Designing a minibinder against precorrin-2 dehydrogenase/sirohydrochlorin ferrochelatase

Our target is the bifunctional precorrin-2 dehydrogenase/sirohydrochlorin ferrochelatase of Peptostreptococcus porci, an enzyme of siroheme synthesis. The sequence we use may be just one domain of it: MFFPMMIDIEQMKVLIVGGGKIAYRKYNNVAMYANNITIVAKSFNESFLKEEFLKDNTDVKLLEKGFELSDLDGYDMVYAATDDRALNMAISEHCHSKKILVNSVDNHENSSFINMG

The site centres on a target strand running from Lys61 through Leu62, Leu63 and Glu64 to Lys65. Nearby are the helical residues Leu49, Glu51, Leu54 and Lys55, and the loop residues Phe44, Thr58, Asp59, Val60 and Glu68.

We begin with a minibinder of 94 residues: QRVRFEVGGMTATLTAPRIPAELAEELERARLAEDADPREVLRLAVAVPGAYVFVQARVPNGPRLIQRLSTPAQVDDFVAEYERQARLYARRLQ

Every structure I describe, and every gain, loss or tie, is a computed estimate and has not been measured. Each mutant is made from the best design so far, which I call the incumbent. At the outset that is the starting design, which the model cannot place on the target with confidence.

We start with I66M, in the binder's fourth strand, and scoring against the target places it about level with the incumbent. Neither isoleucine nor methionine gives a reliable pose, so we have no contacts to compare. The starting design stays.

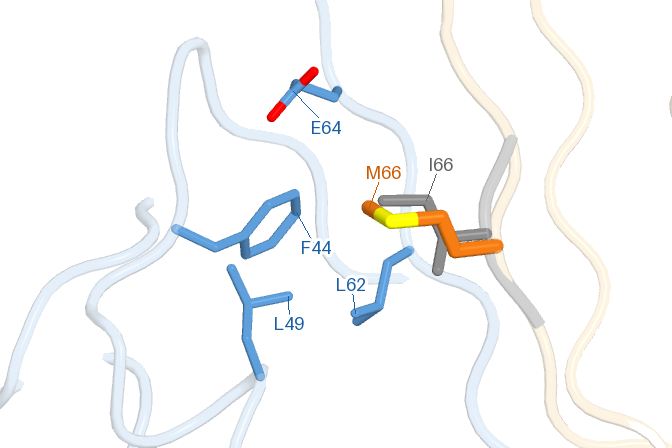
I66M with target Phe44, Leu49, Leu62 and Glu64, showing the old side chain in gray, the new one in orange and the target's residues in blue. Dashes in these pictures mark polar contacts in a single prediction; only those that persist from model to model count as bonds in the text.

Carrying F54I, in its third strand, the binder is predicted to attach far more firmly. A definite pose now emerges, with binder Ile54 resting against Glu51 and Leu54 of the target helix. Isoleucine is smaller than phenylalanine and well suited to a strand, so it may fit where the ring could not, though we have no earlier pose to check that against. This mutant becomes the incumbent.

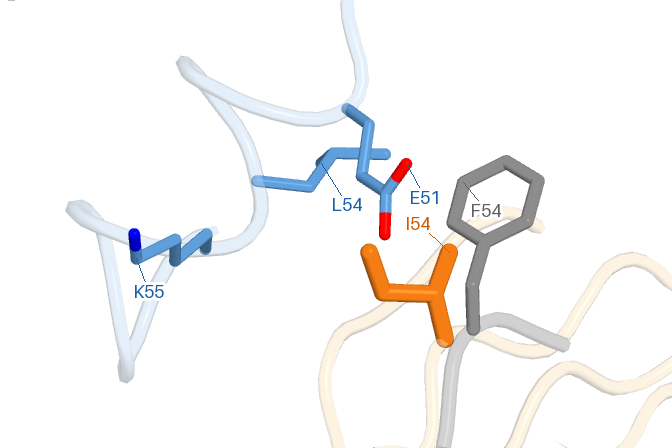
F54I with target Glu51, Leu54 and Lys55.

For I66M, tried again with Ile54 in place, the model expects binding to rise. Binder Ile66 lies against target Leu54 and Leu62, and its backbone hydrogen-bonds to that of Leu62. Methionine keeps both interactions with Leu62 and exchanges Leu54 for target Phe44 and Leu49, while binder Ile54 picks up target Lys55. The longer, more flexible chain presumably reaches further into this hydrophobic patch. Notice that the same substitution shows its worth only once the binder has a pose. The incumbent is now F54I/I66M.

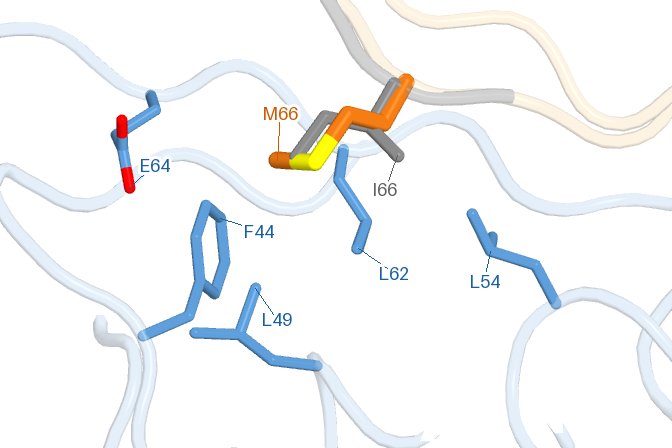
I66M with target Phe44, Leu49, Leu54, Leu62 and Glu64.

Q85A, in the binder's third helix, scores about level with the incumbent in predicted binding. The glutamine only grazes target Leu63, and alanine has no lasting contact at all. There seems to be little to lose here, and we keep the incumbent.

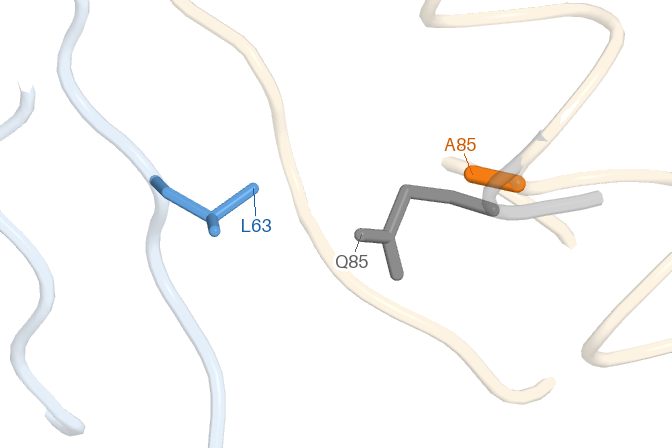
Q85A with target Leu63.

With R92K, further along that helix, the binder should attach about as firmly as before, by the model's estimate. Lysine retains the salt bridge that arginine makes with target Glu68, although binder Pro63 slips off target Leu63. Either positive side chain appears to serve, and Arg92 stays.

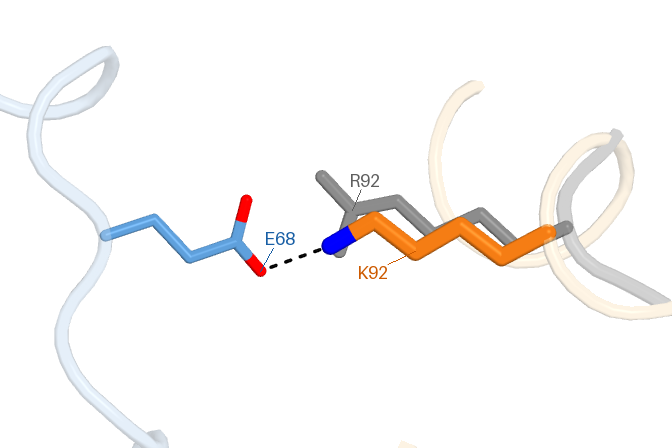
R92K with target Glu68.

For P63V, in the fourth strand, binding is expected to hold. Proline sits against target Leu63 and Lys65, and valine keeps only Lys65. Elsewhere, binder Leu65 and Glu81 come against target Lys61, and binder Gln85 against target Leu63, but binder Met66 loses target Phe44. The gains and losses may simply cancel, and the substitution is not kept.

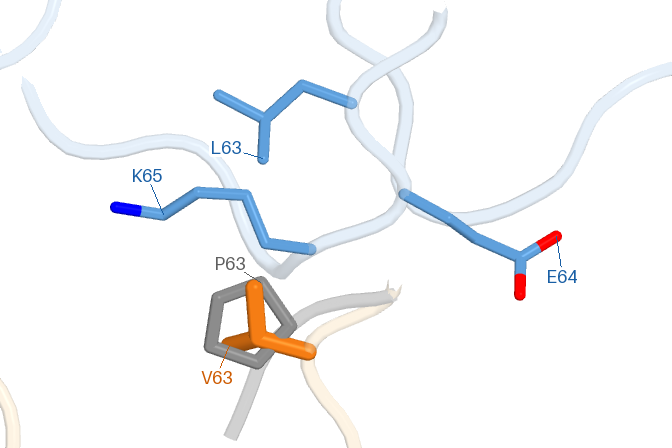
P63V with target Leu63, Glu64 and Lys65.

Scoring of R4E, in the binder's first strand, gives a predicted tie with the incumbent. Neither residue makes steady contact with the target, which probably explains why reversing the charge matters so little. Binder Gln85 settles against target Leu63, with no evident benefit, and the incumbent stands.

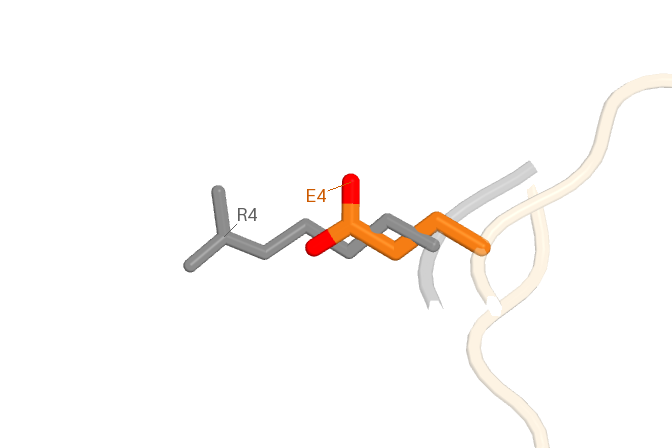
R4E, with no target residue close enough to be drawn.

Carrying R64Y, in the fourth strand, the binder is predicted to attach far less firmly. Binder Arg64 pairs its backbone with that of target Glu64, lies along that residue and forms a salt bridge with it. Tyrosine preserves only the backbone hydrogen bond. I infer that strand pairing alone is not enough here, and that the long, positive side chain supplies something a neutral ring cannot. We keep the arginine.

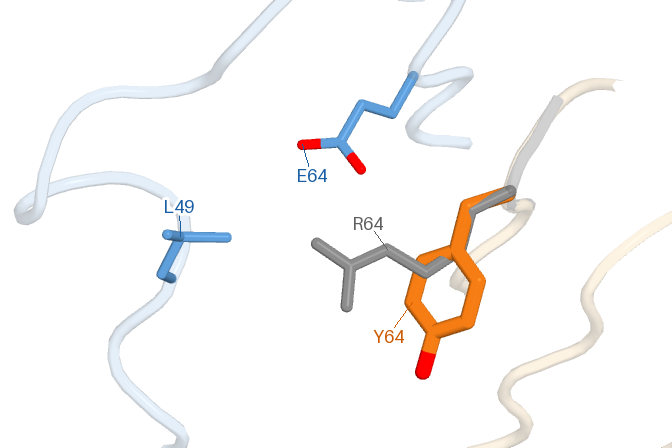
R64Y with target Leu49 and Glu64.

For R2D, in the first strand, the model expects binding to stay much the same. The salt bridge from binder Arg2 to target Glu51 disappears, aspartate finds no partner, and binder Pro63 loses target Leu63. Compare that with the previous mutant: salt bridges evidently differ in value, and this one seems dispensable. The incumbent is unchanged.

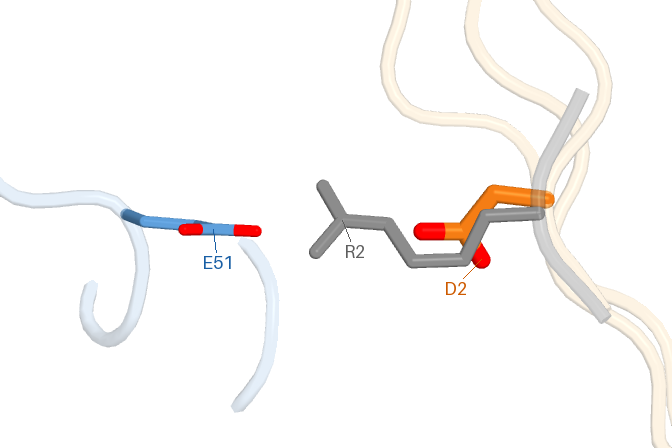
R2D with target Glu51.

Q74S, in the third helix, scores far below the incumbent in predicted binding. Binder Gln74 hydrogen-bonds to the backbone of target Thr58, whereas serine merely brushes target Asp59. Binder Ile54 also loses target Lys55. Serine is polar too, but it is probably too short to span the gap to this loop, so Gln74 remains.

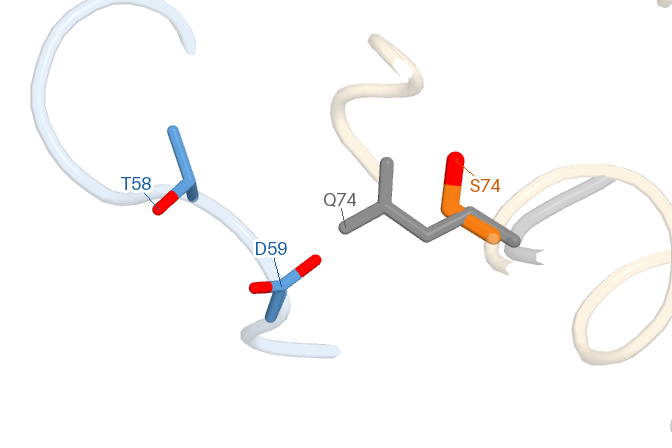
Q74S with target Thr58 and Asp59.

With Q67S, in the fourth strand, the modelled attachment is less firm. Glutamine lies against target Lys61. Serine keeps that contact and adds a hydrogen bond to the backbone of target Val60, while binder Gln85 meets target Leu63. These contacts do not explain the decline, and they remind us that an extra hydrogen bond need not make a better design. We stay with the incumbent.

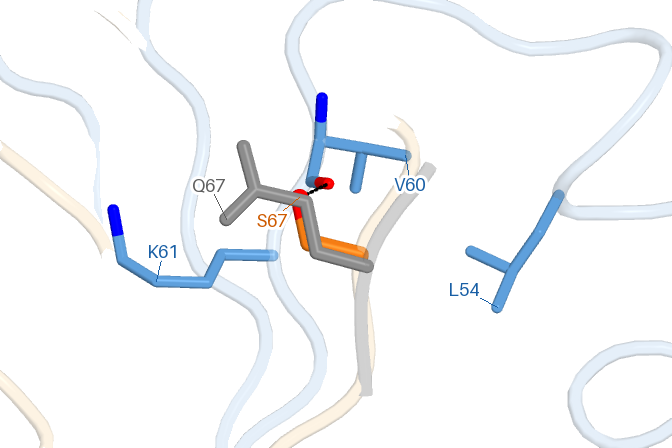
Q67S with target Leu54, Val60 and Lys61.

For R2Y, binding is expected to hold roughly steady. Tyrosine, like aspartate, gives up the salt bridge to target Glu51 and makes no stable contact of its own, and binder Gln85 again rests on target Leu63. An acid and an aromatic both pass here, which suggests that the interface asks little of this position. Arg2 is retained.

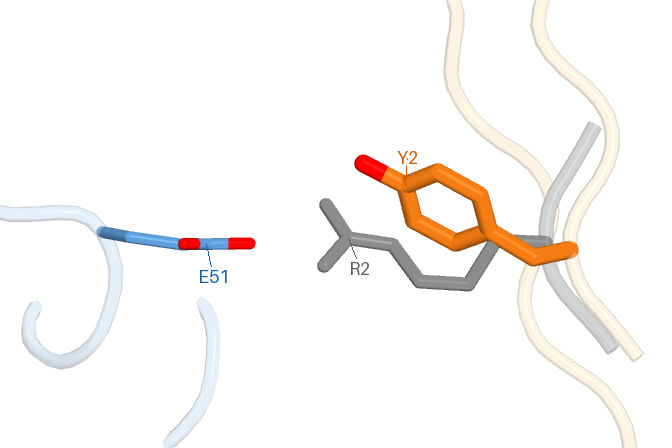
R2Y with target Glu51.

Scoring of Q67D puts its predicted binding far below the incumbent's. Where glutamine rests on target Lys61, aspartate leaves the model unable to settle on a pose. You might have expected an acid to suit a neighbouring lysine. But both shorter replacements do worse, so glutamine's length may matter, and aspartate may further unsettle the strand or place a charge badly near the target backbone. Gln67 stays.

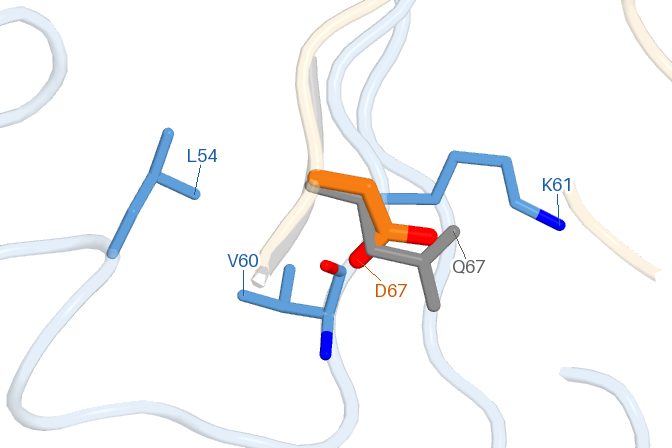
Q67D with target Leu54, Val60 and Lys61.

Carrying Y52G, in the third strand, the binder is computed to attach less firmly. The tyrosine leans on target Lys55, and glycine has no side chain to replace it. An aromatic ring is a good partner for the hydrocarbon stem of a lysine, and glycine also tends to loosen a strand, so either effect could be responsible. We keep Tyr52.

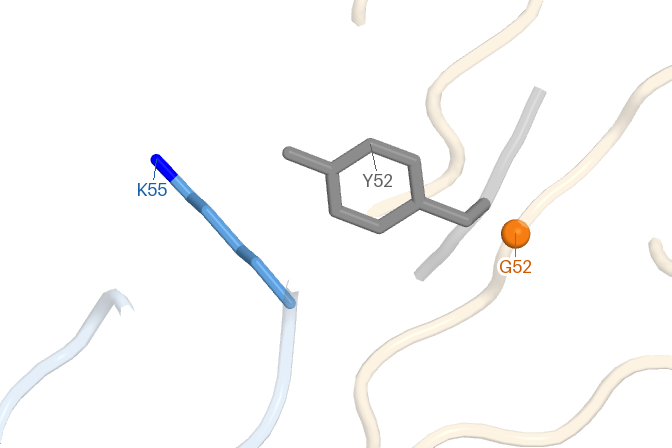
Y52G with target Lys55.

For Q74R, the model expects binding to hold. The hydrogen bond to target Thr58 goes, but arginine reaches the backbone of target Asn35 and forms a salt bridge with target Asp59. Taken with the serine result, this suggests that the position needs a long polar side chain, with some freedom in its partner. A tie does not displace the incumbent.

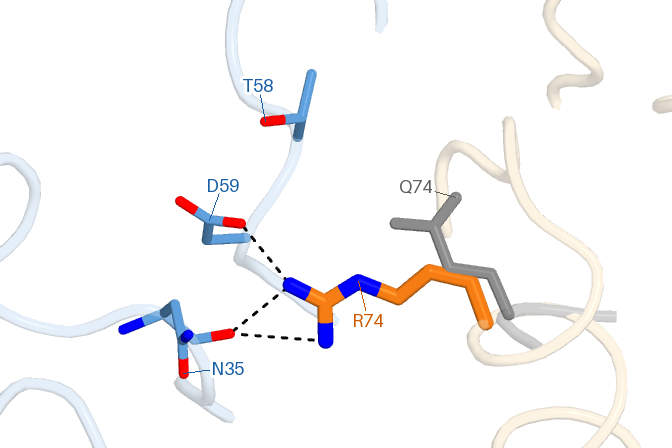
Q74R with target Asn35, Thr58 and Asp59.

M66V scores far below the incumbent in predicted binding. Methionine nestles among target Phe44, Leu49 and Leu62, and with valine there is no longer a trustworthy pose. With Ile54 present, the order at this position is methionine, then isoleucine, then valine. All are hydrophobic, and the latter two both branch near the backbone, so reach is the likeliest explanation. Met66 remains.

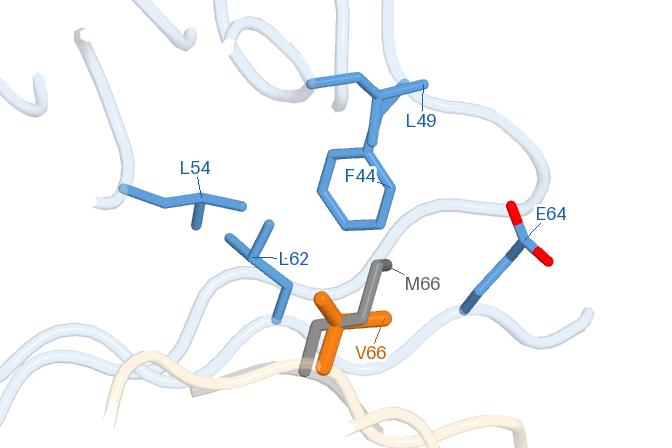
M66V with target Phe44, Leu49, Leu54, Leu62 and Glu64.

With D77E, in the third helix, the binder is predicted to attach more firmly. Aspartate hardly reaches target Lys61, while glutamate forms a salt bridge with it. The charge is the same, so the extra methylene group presumably brings the carboxylate into range. We carry this forward, and the incumbent becomes F54I/I66M/D77E.

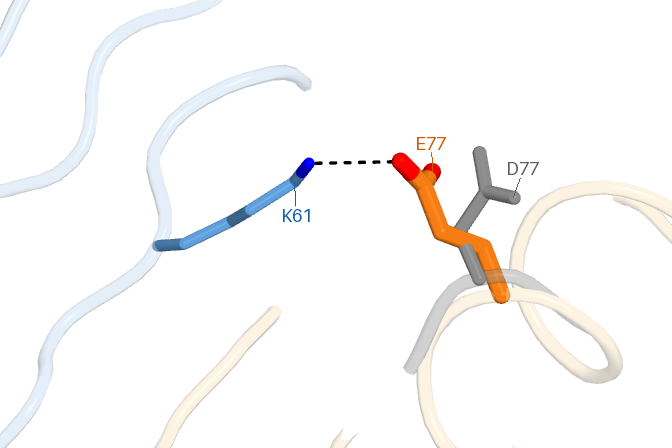
D77E with target Lys61.

For T11V, in the binder's second strand, the model expects little change in binding. Threonine and valine are similar in shape, and neither has a persistent contact with the target. The substitution is not kept.

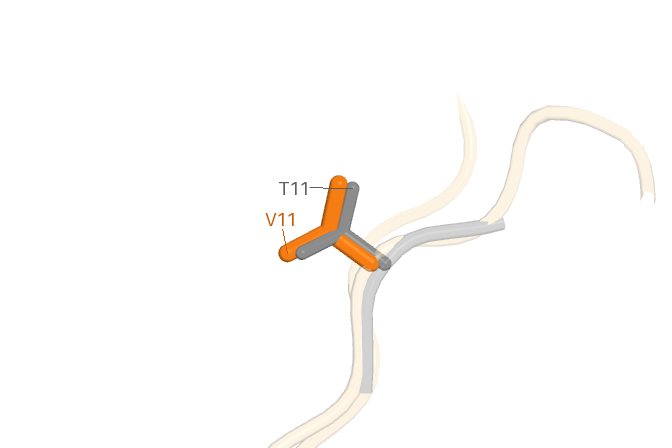
T11V, with no target residue close enough to be drawn.

The best design overall is therefore F54I/I66M/D77E, which has a confidently modelled interface and far better predicted binding than the start. Here is its sequence: QRVRFEVGGMTATLTAPRIPAELAEELERARLAEDADPREVLRLAVAVPGAYVIVQARVPNGPRLMQRLSTPAQVDEFVAEYERQARLYARRLQ

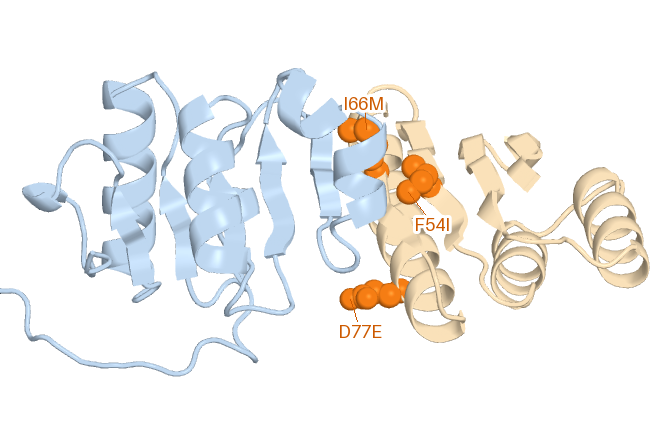
The whole final complex, with the target in pale blue, the binder in pale orange and the side chains that differ from the start as orange spheres.

So what does this target want from a binder? The predictions favor a strand laid along its own, with the backbones of binder positions 64 and 66 bonded to target Glu64 and Leu62. On that strand they favor arginine at 64 to meet target Glu64, a long hydrophobic methionine at 66 for target Phe44, Leu49 and Leu62, and glutamine at 67 beside target Lys61.

Facing the target helix, they favor a compact isoleucine at binder position 54, against target Leu54, and tyrosine over glycine at 52. From the binder's third helix they favor reach: glutamine or arginine at 74 for the target loop around Thr58 and Asp59, and glutamate at 77 for target Lys61. Arginine and lysine do about equally well at 92, opposite target Glu68.

The final model also has binder Arg58 bridging to target Glu64, binder Leu65 against target Leu63, and binder Arg68 against target Leu54, Lys55 and Thr58, but none of these has been varied. Binder positions 2, 4, 11, 63 and 85 tolerate the substitutions tried.

What the predictions disfavor is phenylalanine at binder position 54, tyrosine in place of the charge at 64, and shorter side chains at 52, 66, 67, 74 and 77. At this site, the model repeatedly prefers a side chain that has both suitable chemistry and the length to reach its partner.